The target was the bacterial small ribosomal subunit protein bS20.

Target sequence: MANTKTAKKQILVSRRNQERNVHFKTMLKTSIKKARTAMAGEDKEAAKAALDAAVKRIYKSATKRLIKKQNASRKVSRLMLAFNRQFGEKAEA

Starting nanobody, numbered sequentially along the chain: QVQLVESVGGLVQPGDSLRLSCAASGPTSSIFAMAWFRQVPGKEREFVSHILSFGTTEYADSVEGRFTISRDSAKRTVYLQMNTLAPEDTAAYYCAARARFSINLEYEEEYDSWGQGTLVTVSS

A model of the two together, with the target as the first chain:
């Protein structure tokens, strides 16, 4: 039977991991929202910077297994489509 | 199509350092990742290192701590600083680039563009 100190340590580690994961998911959600908000504006450079930051966060989230690889690819594709819809269509139909 | 041109490699002694460069031309604003691979004759091409558009780097275990990938501020040239070279590092080194997002970047099949390769020989 595992001793009480080991069981208590495992509970503390599990809580810290859960809190860290919620924090990362919140930062991911915030980064995507910031990118979409910037894409609704007219400043292409600001929108591009926010897009790049969101893509970086999505990549980190996938490598940390906080989201699945397919989910990460889908999130990036949606953001790129939104960016091109706002700023890319000036040059093409 | 991104075009990639590697610097000239070289013949060096064990323990020496060598820096490779790879210059990209064409639509470089669409590059998501640039990487170095290497191939010993008769073997499959193997991953060495990559650098992502936002600066994140990864290394194969066999080179971590000895090799450093970096790029210039315009992101048109990627470098591979190779320190403490050993005979097992002898290979043809290839630069590669990928346009679209992926997290499977250790696999050569993920890369869209390739340089012609440059030979690095570490004497035994």
């Amino acid at each position: 039977m595992a001793n009480t100190k080991t069981a208590k340590k495992q509970i503390l580690v599990s809580r810290r991991n859960q809190e860290r994961n919620v924090h990362f998911k919140t930062m991911l959600k915030t980064s995507i929202k910031k990118a979409r908000t910037a894409m609704a504006g007219e400043d292409k450079e600001a929108a591009k910077a926010a897009l790049d930051a969101a893509v970086k966060r999505i990549y980190k989230s996938a490598t940390k297994r906080l989201i699945k690889k397919q989910n990460a690819s889908r999130k990036v594709s949606r953001l790129m489509l939104a960016f091109n819809r706002q700023f890319g269509e000036k040059a093409e139909a | 199509q991104v075009q990639l041109v590697e610097s000239v490699g070289g013949l060096v002694q064990p323990g020496d350092s060598l820096r490779l460069s790879c210059a990209a031309s064409g639509p470089t604003s669409s590059i998501f990742a640039m990487a170095w691979f290497r191939q010993v004759p008769g073997k499959e091409r193997e991953f060495v290192s990559h650098i992502l558009s936002f600066g994140t780097t990864e290394y194969a275990d066999s080179v971590e701590g000895r090799f450093t990938i970096s790029r210039d501020s315009a992101k048109r040239t990627v470098y591979l600083q190779m320190n403490t070279l050993a005979p097992e590092d002898t290979a043809a080194y290839y630069c590669a680039a990928r346009a679209r997002f992926s997290i499977n970047l250790e696999y050569e099949e993920e890369y869209d563009s390739w340089g012609q390769g440059t030979l690095v020989t570490v004497s035994s």

Every structure here, and every gain, loss or tie in binding, was computed rather than measured.

The first design made the substitution S29F in the binder's CDR1, where Ser29 had no consistent contact with the target. Checked in silico, it looked like an upgrade and became the template. Phe29 lay against target Asn84, so the larger side chain probably bridged a gap. Elsewhere, binder Phe32 gained contact with target Tyr59, while binder Asn104 lost its hydrogen bond to target Lys69.

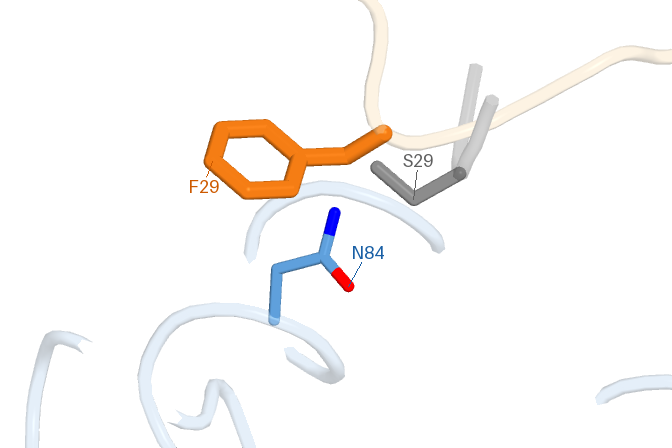
S29F beside target Asn84, with the old binder laid onto the new pose; the old side chain is gray, the new one orange and target residues blue. Dashes in these pictures mark polar contacts in a single prediction; the text follows the consensus of the predictions, so the two can differ.

F101I replaced a CDR3 ring that rested on target Tyr59, Ala62, Ala72, Ser73 and Val76. One would have expected this variant to bind far more weakly than the template. No reliable pose emerged. Isoleucine is also hydrophobic, but its shorter, branched shape probably could not cover the same surface.

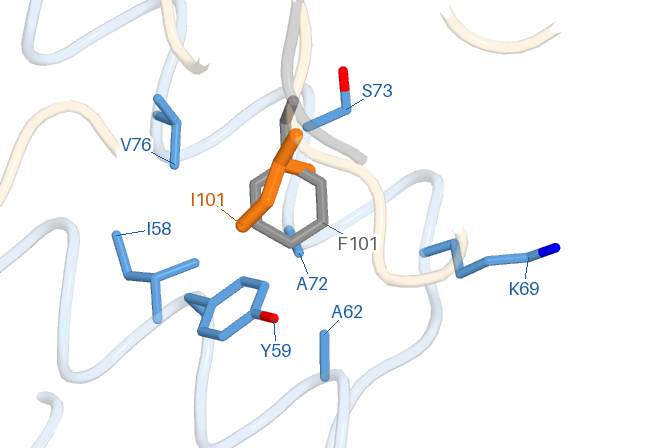
F101I with target Tyr59, Ala62, Ala72, Ser73 and Val76.

In L52I/S53A/F101L, the Phe101 ring was exchanged along with two CDR2 residues: Leu52, which leaned on target Tyr59, and Ser53, which grazed target Lys48, Asp52 and Val55. The variant behaved in the model as a severely compromised binder, with no dependable placement. Losing the ring was the likeliest cause, though the CDR2 substitutions may have contributed.

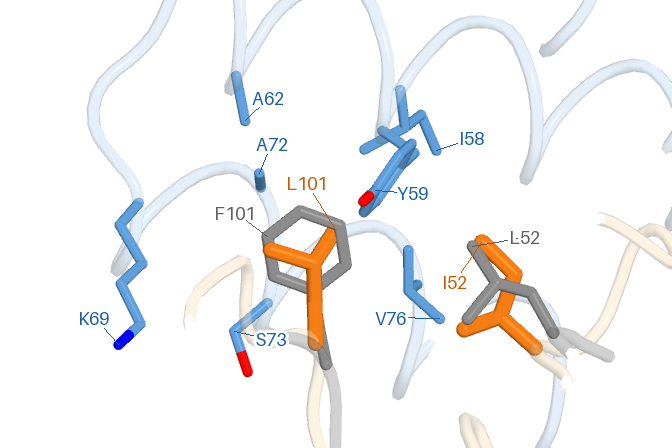
F101L and L52I with target Tyr59, Ala62, Ser73 and Val76.

S30G/F32Y altered CDR1, where Ser30 brushed target Met80 and Phe32 sat against target Tyr59. On computation it looked like a downgrade. Gly30 made no lasting contact, and Tyr32 only skimmed target Val55 and Tyr59. The added hydroxyl may have suited this nonpolar spot poorly, or glycine may have loosened the loop.

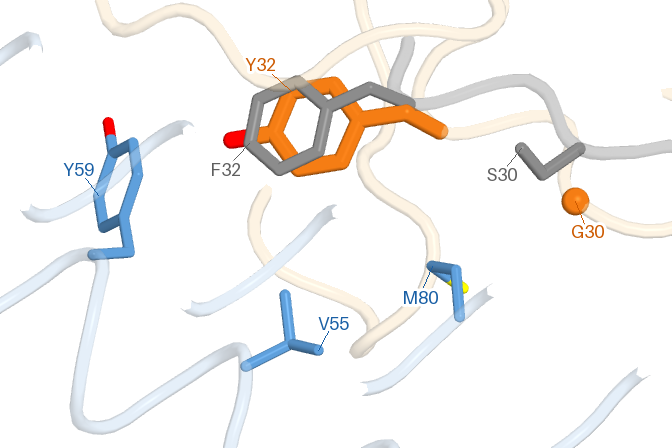
F32Y and S30G with target Val55, Tyr59 and Met80.

F32Y/S53M/F101L changed both binder rings flanking target Tyr59, plus the lightly engaged Ser53. Much weaker binding than the template's was expected, and the model could not settle on a complex. The result fitted a need for Phe101, although any of the substitutions could have shared the blame.

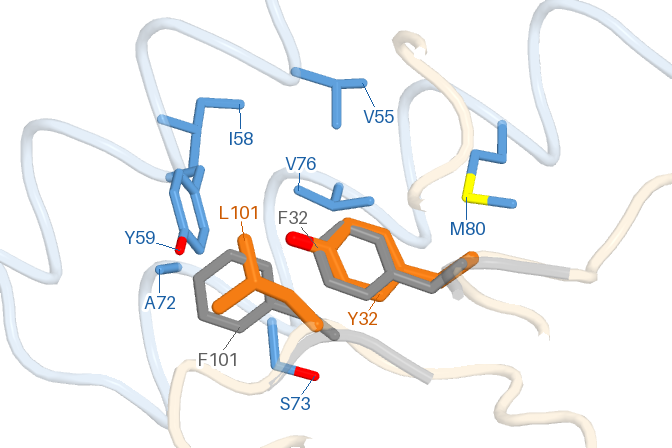
F101L and F32Y with target Val55, Tyr59, Val76 and Met80.

S30I/F54W/T56R enlarged three binder residues. Ser30 had just reached target Met80, Phe54 had covered target Asp52, Val55, Lys56 and Tyr59, and Thr56 had grazed target Lys56. The variant was modelled as a poorer binder. Ile30 met target Met80 and Phe83, Trp54 kept the old ring's partners, and Arg56 reached target Tyr59, while binder Ile103 lost target Ala62. The contacts did not readily explain the decline.

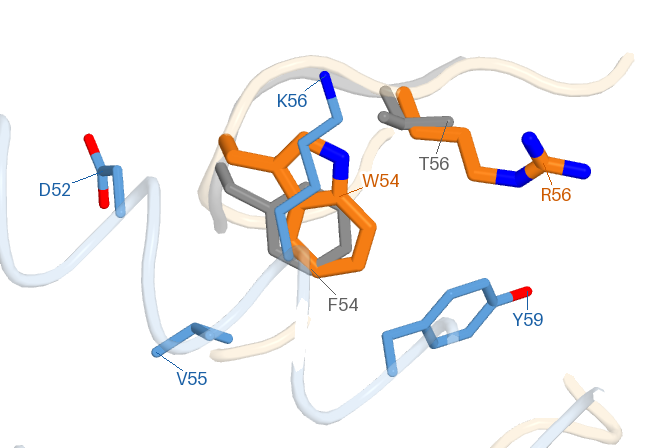
F54W and T56R with target Asp52, Val55, Lys56 and Tyr59.

S53I/I103L replaced the marginal Ser53 and CDR3's Ile103, which touched target Tyr59, Ala62, Thr63 and Lys69. In silico it looked like a wash, and the template stayed. Ile53 found target Met80, and Leu103 kept every partner but Thr63. Both positions seemed to tolerate these aliphatic side chains, unless a gain masked a loss.

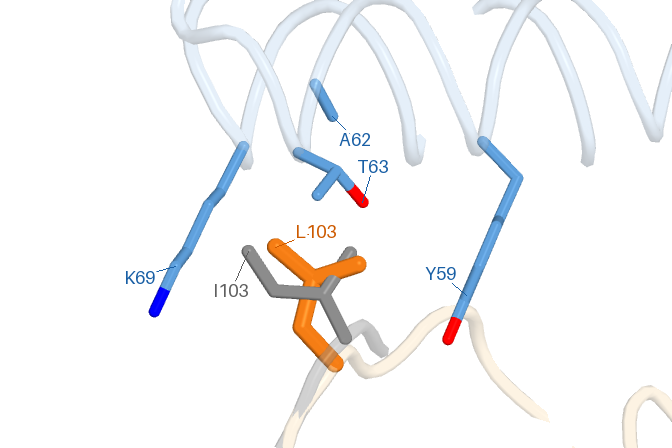
I103L with target Tyr59, Ala62, Thr63 and Lys69.

S102E/I103L paired the same Ile103 substitution with one at binder Ser102, which had only brushed target Tyr59. One would have expected tighter binding from this variant, and it became the template. Glu102 formed a salt bridge with target Lys69, while binder Phe101 gained that lysine and binder Ser30 settled against target Met80. The charge pairing was a plausible reason, since Leu103 had already appeared in a neutral design, but S102E was not tested alone.

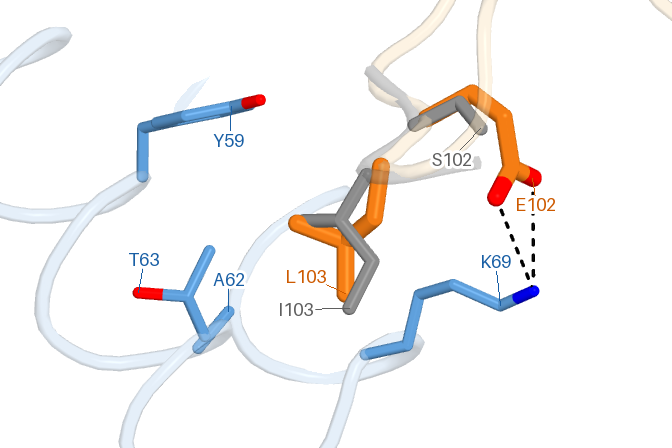
I103L and S102E with target Tyr59, Ala62, Thr63 and Lys69.

S30R/S53T/E58K came next. Binder Ser30 now rested on target Met80, Ser53 lightly touched target Lys48, Asp52, Val55 and Met80, and CDR2's Glu58 had no regular partner. The variant behaved computationally as an improved binder, and all three substitutions entered the template. Thr53 pressed against target Met80, Arg30 only grazed it, and Lys58 remained unengaged. Backbone hydrogen bonds appeared from binder framework Ser73 to target Lys48 and from binder Leu103 to target Tyr59, though Leu103 left target Lys69. The binder may have seated more snugly, but no single substitution could be credited.

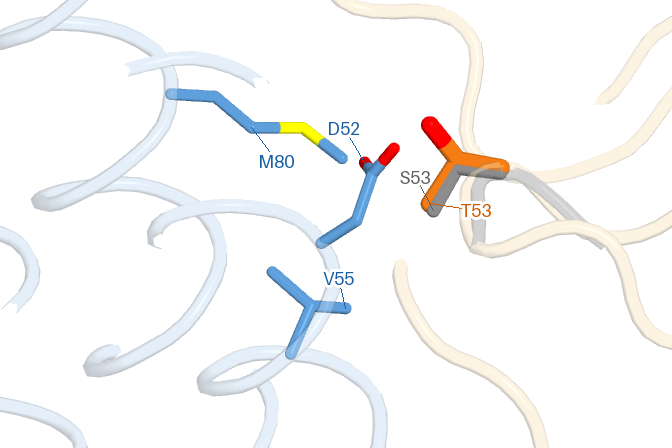
S53T with target Asp52, Val55 and Met80.

F29L/F101Y/L103Y touched three engaged binder residues: Phe29 on target Leu81 and Asn84, Phe101 in its patch around target Tyr59 and Val76, and Leu103 on target Tyr59 and Ala62. The calculation pointed to a steep downgrade and gave no trustworthy pose. Two tyrosines may have crowded CDR3, or leucine may have reached less well from position 29. Keeping an aromatic ring at 101 was not enough in this combination.

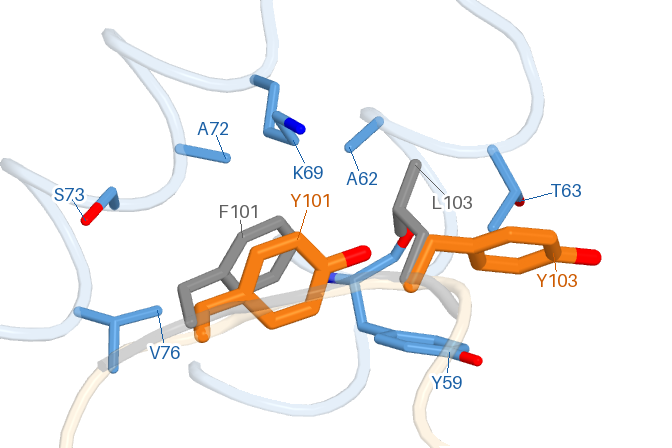
F101Y and L103Y, laid onto the earlier design's pose, with target Tyr59, Ala62, Lys69 and Val76.

F32L/L103I exchanged two binder residues that both contacted target Tyr59, with Leu103 also touching target Ala62. The variant was expected to bind much more weakly. Leu32 shifted to target Val76 and Met80, and Ile103 kept only Ala62, so both left Tyr59. Binder Thr53 and Ser73 lost their contacts too. Because earlier templates had carried Ile103, suspicion fell mainly on the loss of the Phe32 ring.

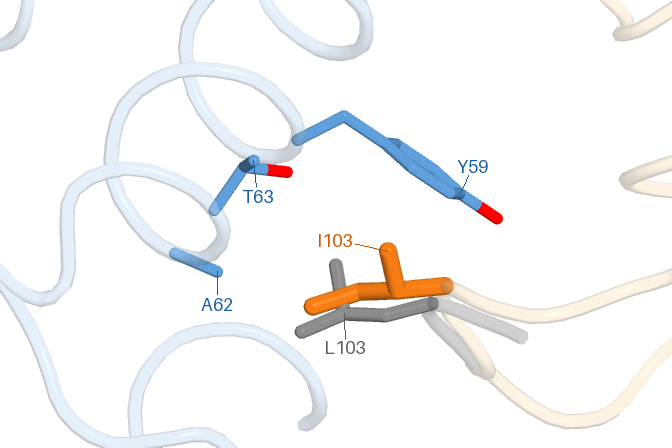
L103I with target Tyr59, Ala62 and Thr63.

N104G removed a CDR3 side chain that no longer had a stable partner on the target. The variant was modelled as equivalent to the template and was not kept. Gly104 made a backbone hydrogen bond to target Tyr59 as binder Leu103 lost its own. Binder Phe32 also gained target Val76, while binder Thr53 lost target Met80. These exchanges apparently cancelled out.

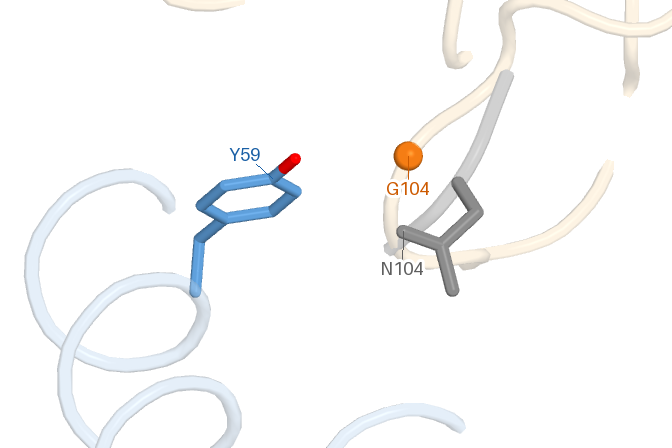
N104G with target Tyr59.

F29I/F101V/E102Y replaced the binder's Phe29, which lay on target Leu81 and Asn84, its central Phe101, and Glu102, the partner of target Lys69. In silico it looked like a major downgrade, without a credible complex. Valine probably left much of the ring's space empty, and tyrosine could not supply the negative charge, though their separate costs were unknown.

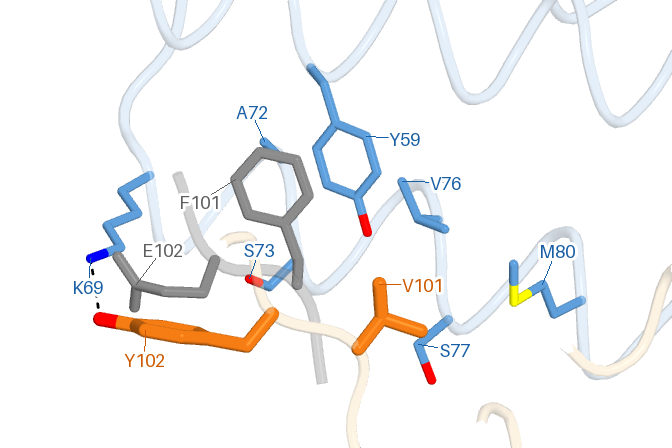
F101V and E102Y with target Tyr59, Lys69, Ser73 and Val76.

E106D shortened a CDR3 acid that made no sustained contact with the target. One would have expected it to bind about as tightly as the template, which was retained. Asp106 was equally unengaged, although binder Phe29 picked up target Met80. Conserving the charge away from the interface probably changed little.

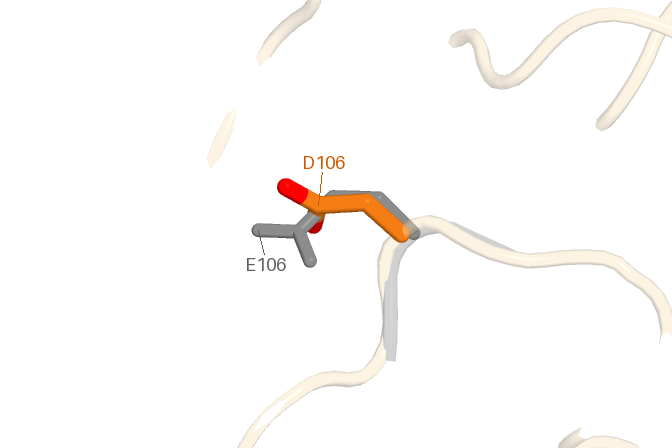
E106D, with no target residue close enough to be drawn.

I31N/F101S put polar residues in place of CDR1's Ile31, which skimmed target Met80, and the broadly engaged Phe101. The variant was predicted to be a badly weakened binder and found no convincing pose. Serine offered neither the ring's area nor its nonpolar character, which probably mattered more than the change at Ile31.

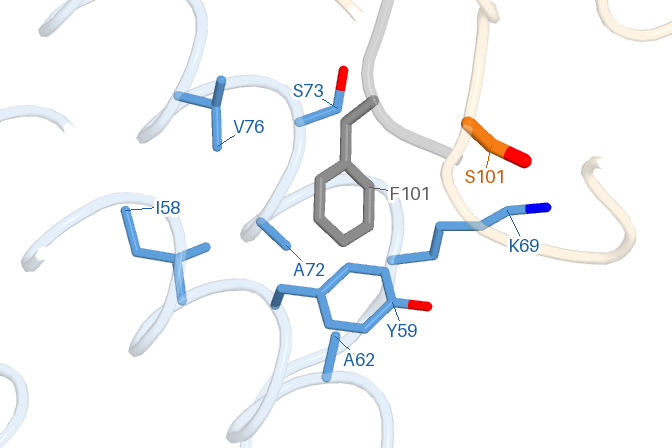
F101S, laid onto the earlier design's pose, with target Tyr59, Ala62, Ala72 and Val76.

T28G/E102Q/L103P changed CDR1's uninvolved Thr28, the Glu102 paired with target Lys69, and the Leu103 that lay on target Tyr59 and Ala62 and hydrogen-bonded to the former. Checked computationally, it looked far worse, and its placement was uncertain. Glutamine cannot form a salt bridge, and proline restricts the backbone and lacks an amide hydrogen. Either could have disrupted CDR3's grip even with Phe101 intact.

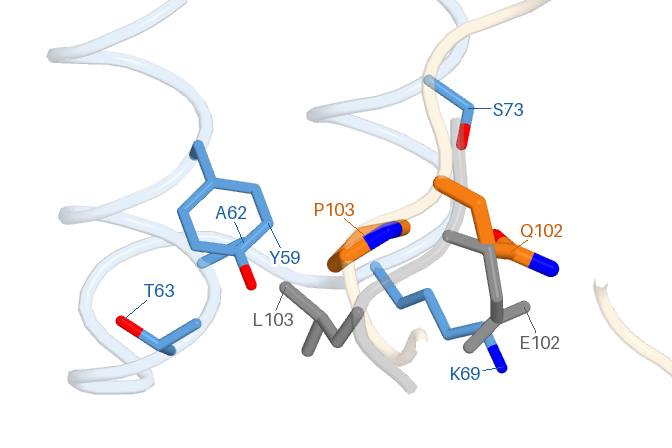
L103P and E102Q with target Tyr59, Ala62, Thr63 and Lys69.

T53V swapped a hydroxyl for a methyl group on the binder residue resting against target Met80. Binding was expected to match the template's, and the substitution was not adopted. Val53 kept that contact, and binder Phe29 also reached Met80. The threonine hydroxyl therefore seemed dispensable.

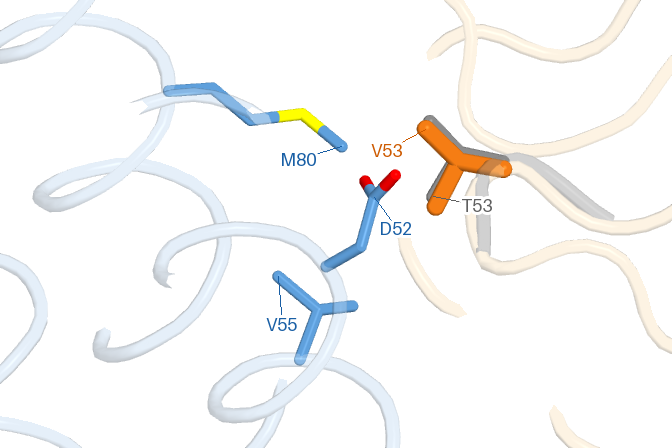
T53V with target Asp52, Val55 and Met80.

The best design overall carried S29F/S30R/S53T/E58K/S102E/I103L. It was predicted to bind far better than the starting nanobody, through a confidently modelled interface.

Final sequence: QVQLVESVGGLVQPGDSLRLSCAASGPTFRIFAMAWFRQVPGKEREFVSHILTFGTTKYADSVEGRFTISRDSAKRTVYLQMNTLAPEDTAAYYCAARARFELNLEYEEEYDSWGQGTLVTVSS

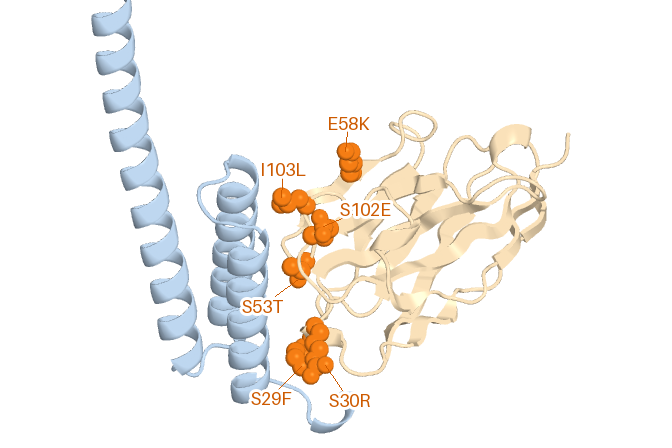
The final complex, with the target pale blue, the binder pale orange and side chains that differ from the start as orange spheres.

The predictions favored a binder that surrounded target Tyr59 with hydrophobic side chains: Phe32, Leu52, Phe54, Phe101 and Leu103. Phenylalanine at 101 was the clearest preference, spreading onto target Ala62, Lys69, Ala72, Ser73 and Val76. Every design that replaced it lost a reliable pose, although only isoleucine was tested alone. Phenylalanine also appeared preferable at 32, and leucine or isoleucine suited 103.

Around that core, the models favored phenylalanine at binder position 29 for target Leu81 and Asn84, threonine or valine at 53 for target Met80, and glutamate at 102 for target Lys69. The binder's framework helped hold the edge, with Ser73 hydrogen-bonding to target Lys48 and Lys75 forming a salt bridge with target Asp52. Binder positions 104 and 106 tolerated the substitutions tried. The predictions argued most strongly against shrinking Phe101 and, less certainly, against replacing Phe32, adding bulk at 54 and 56, neutralizing Glu102 or putting proline or tyrosine at 103.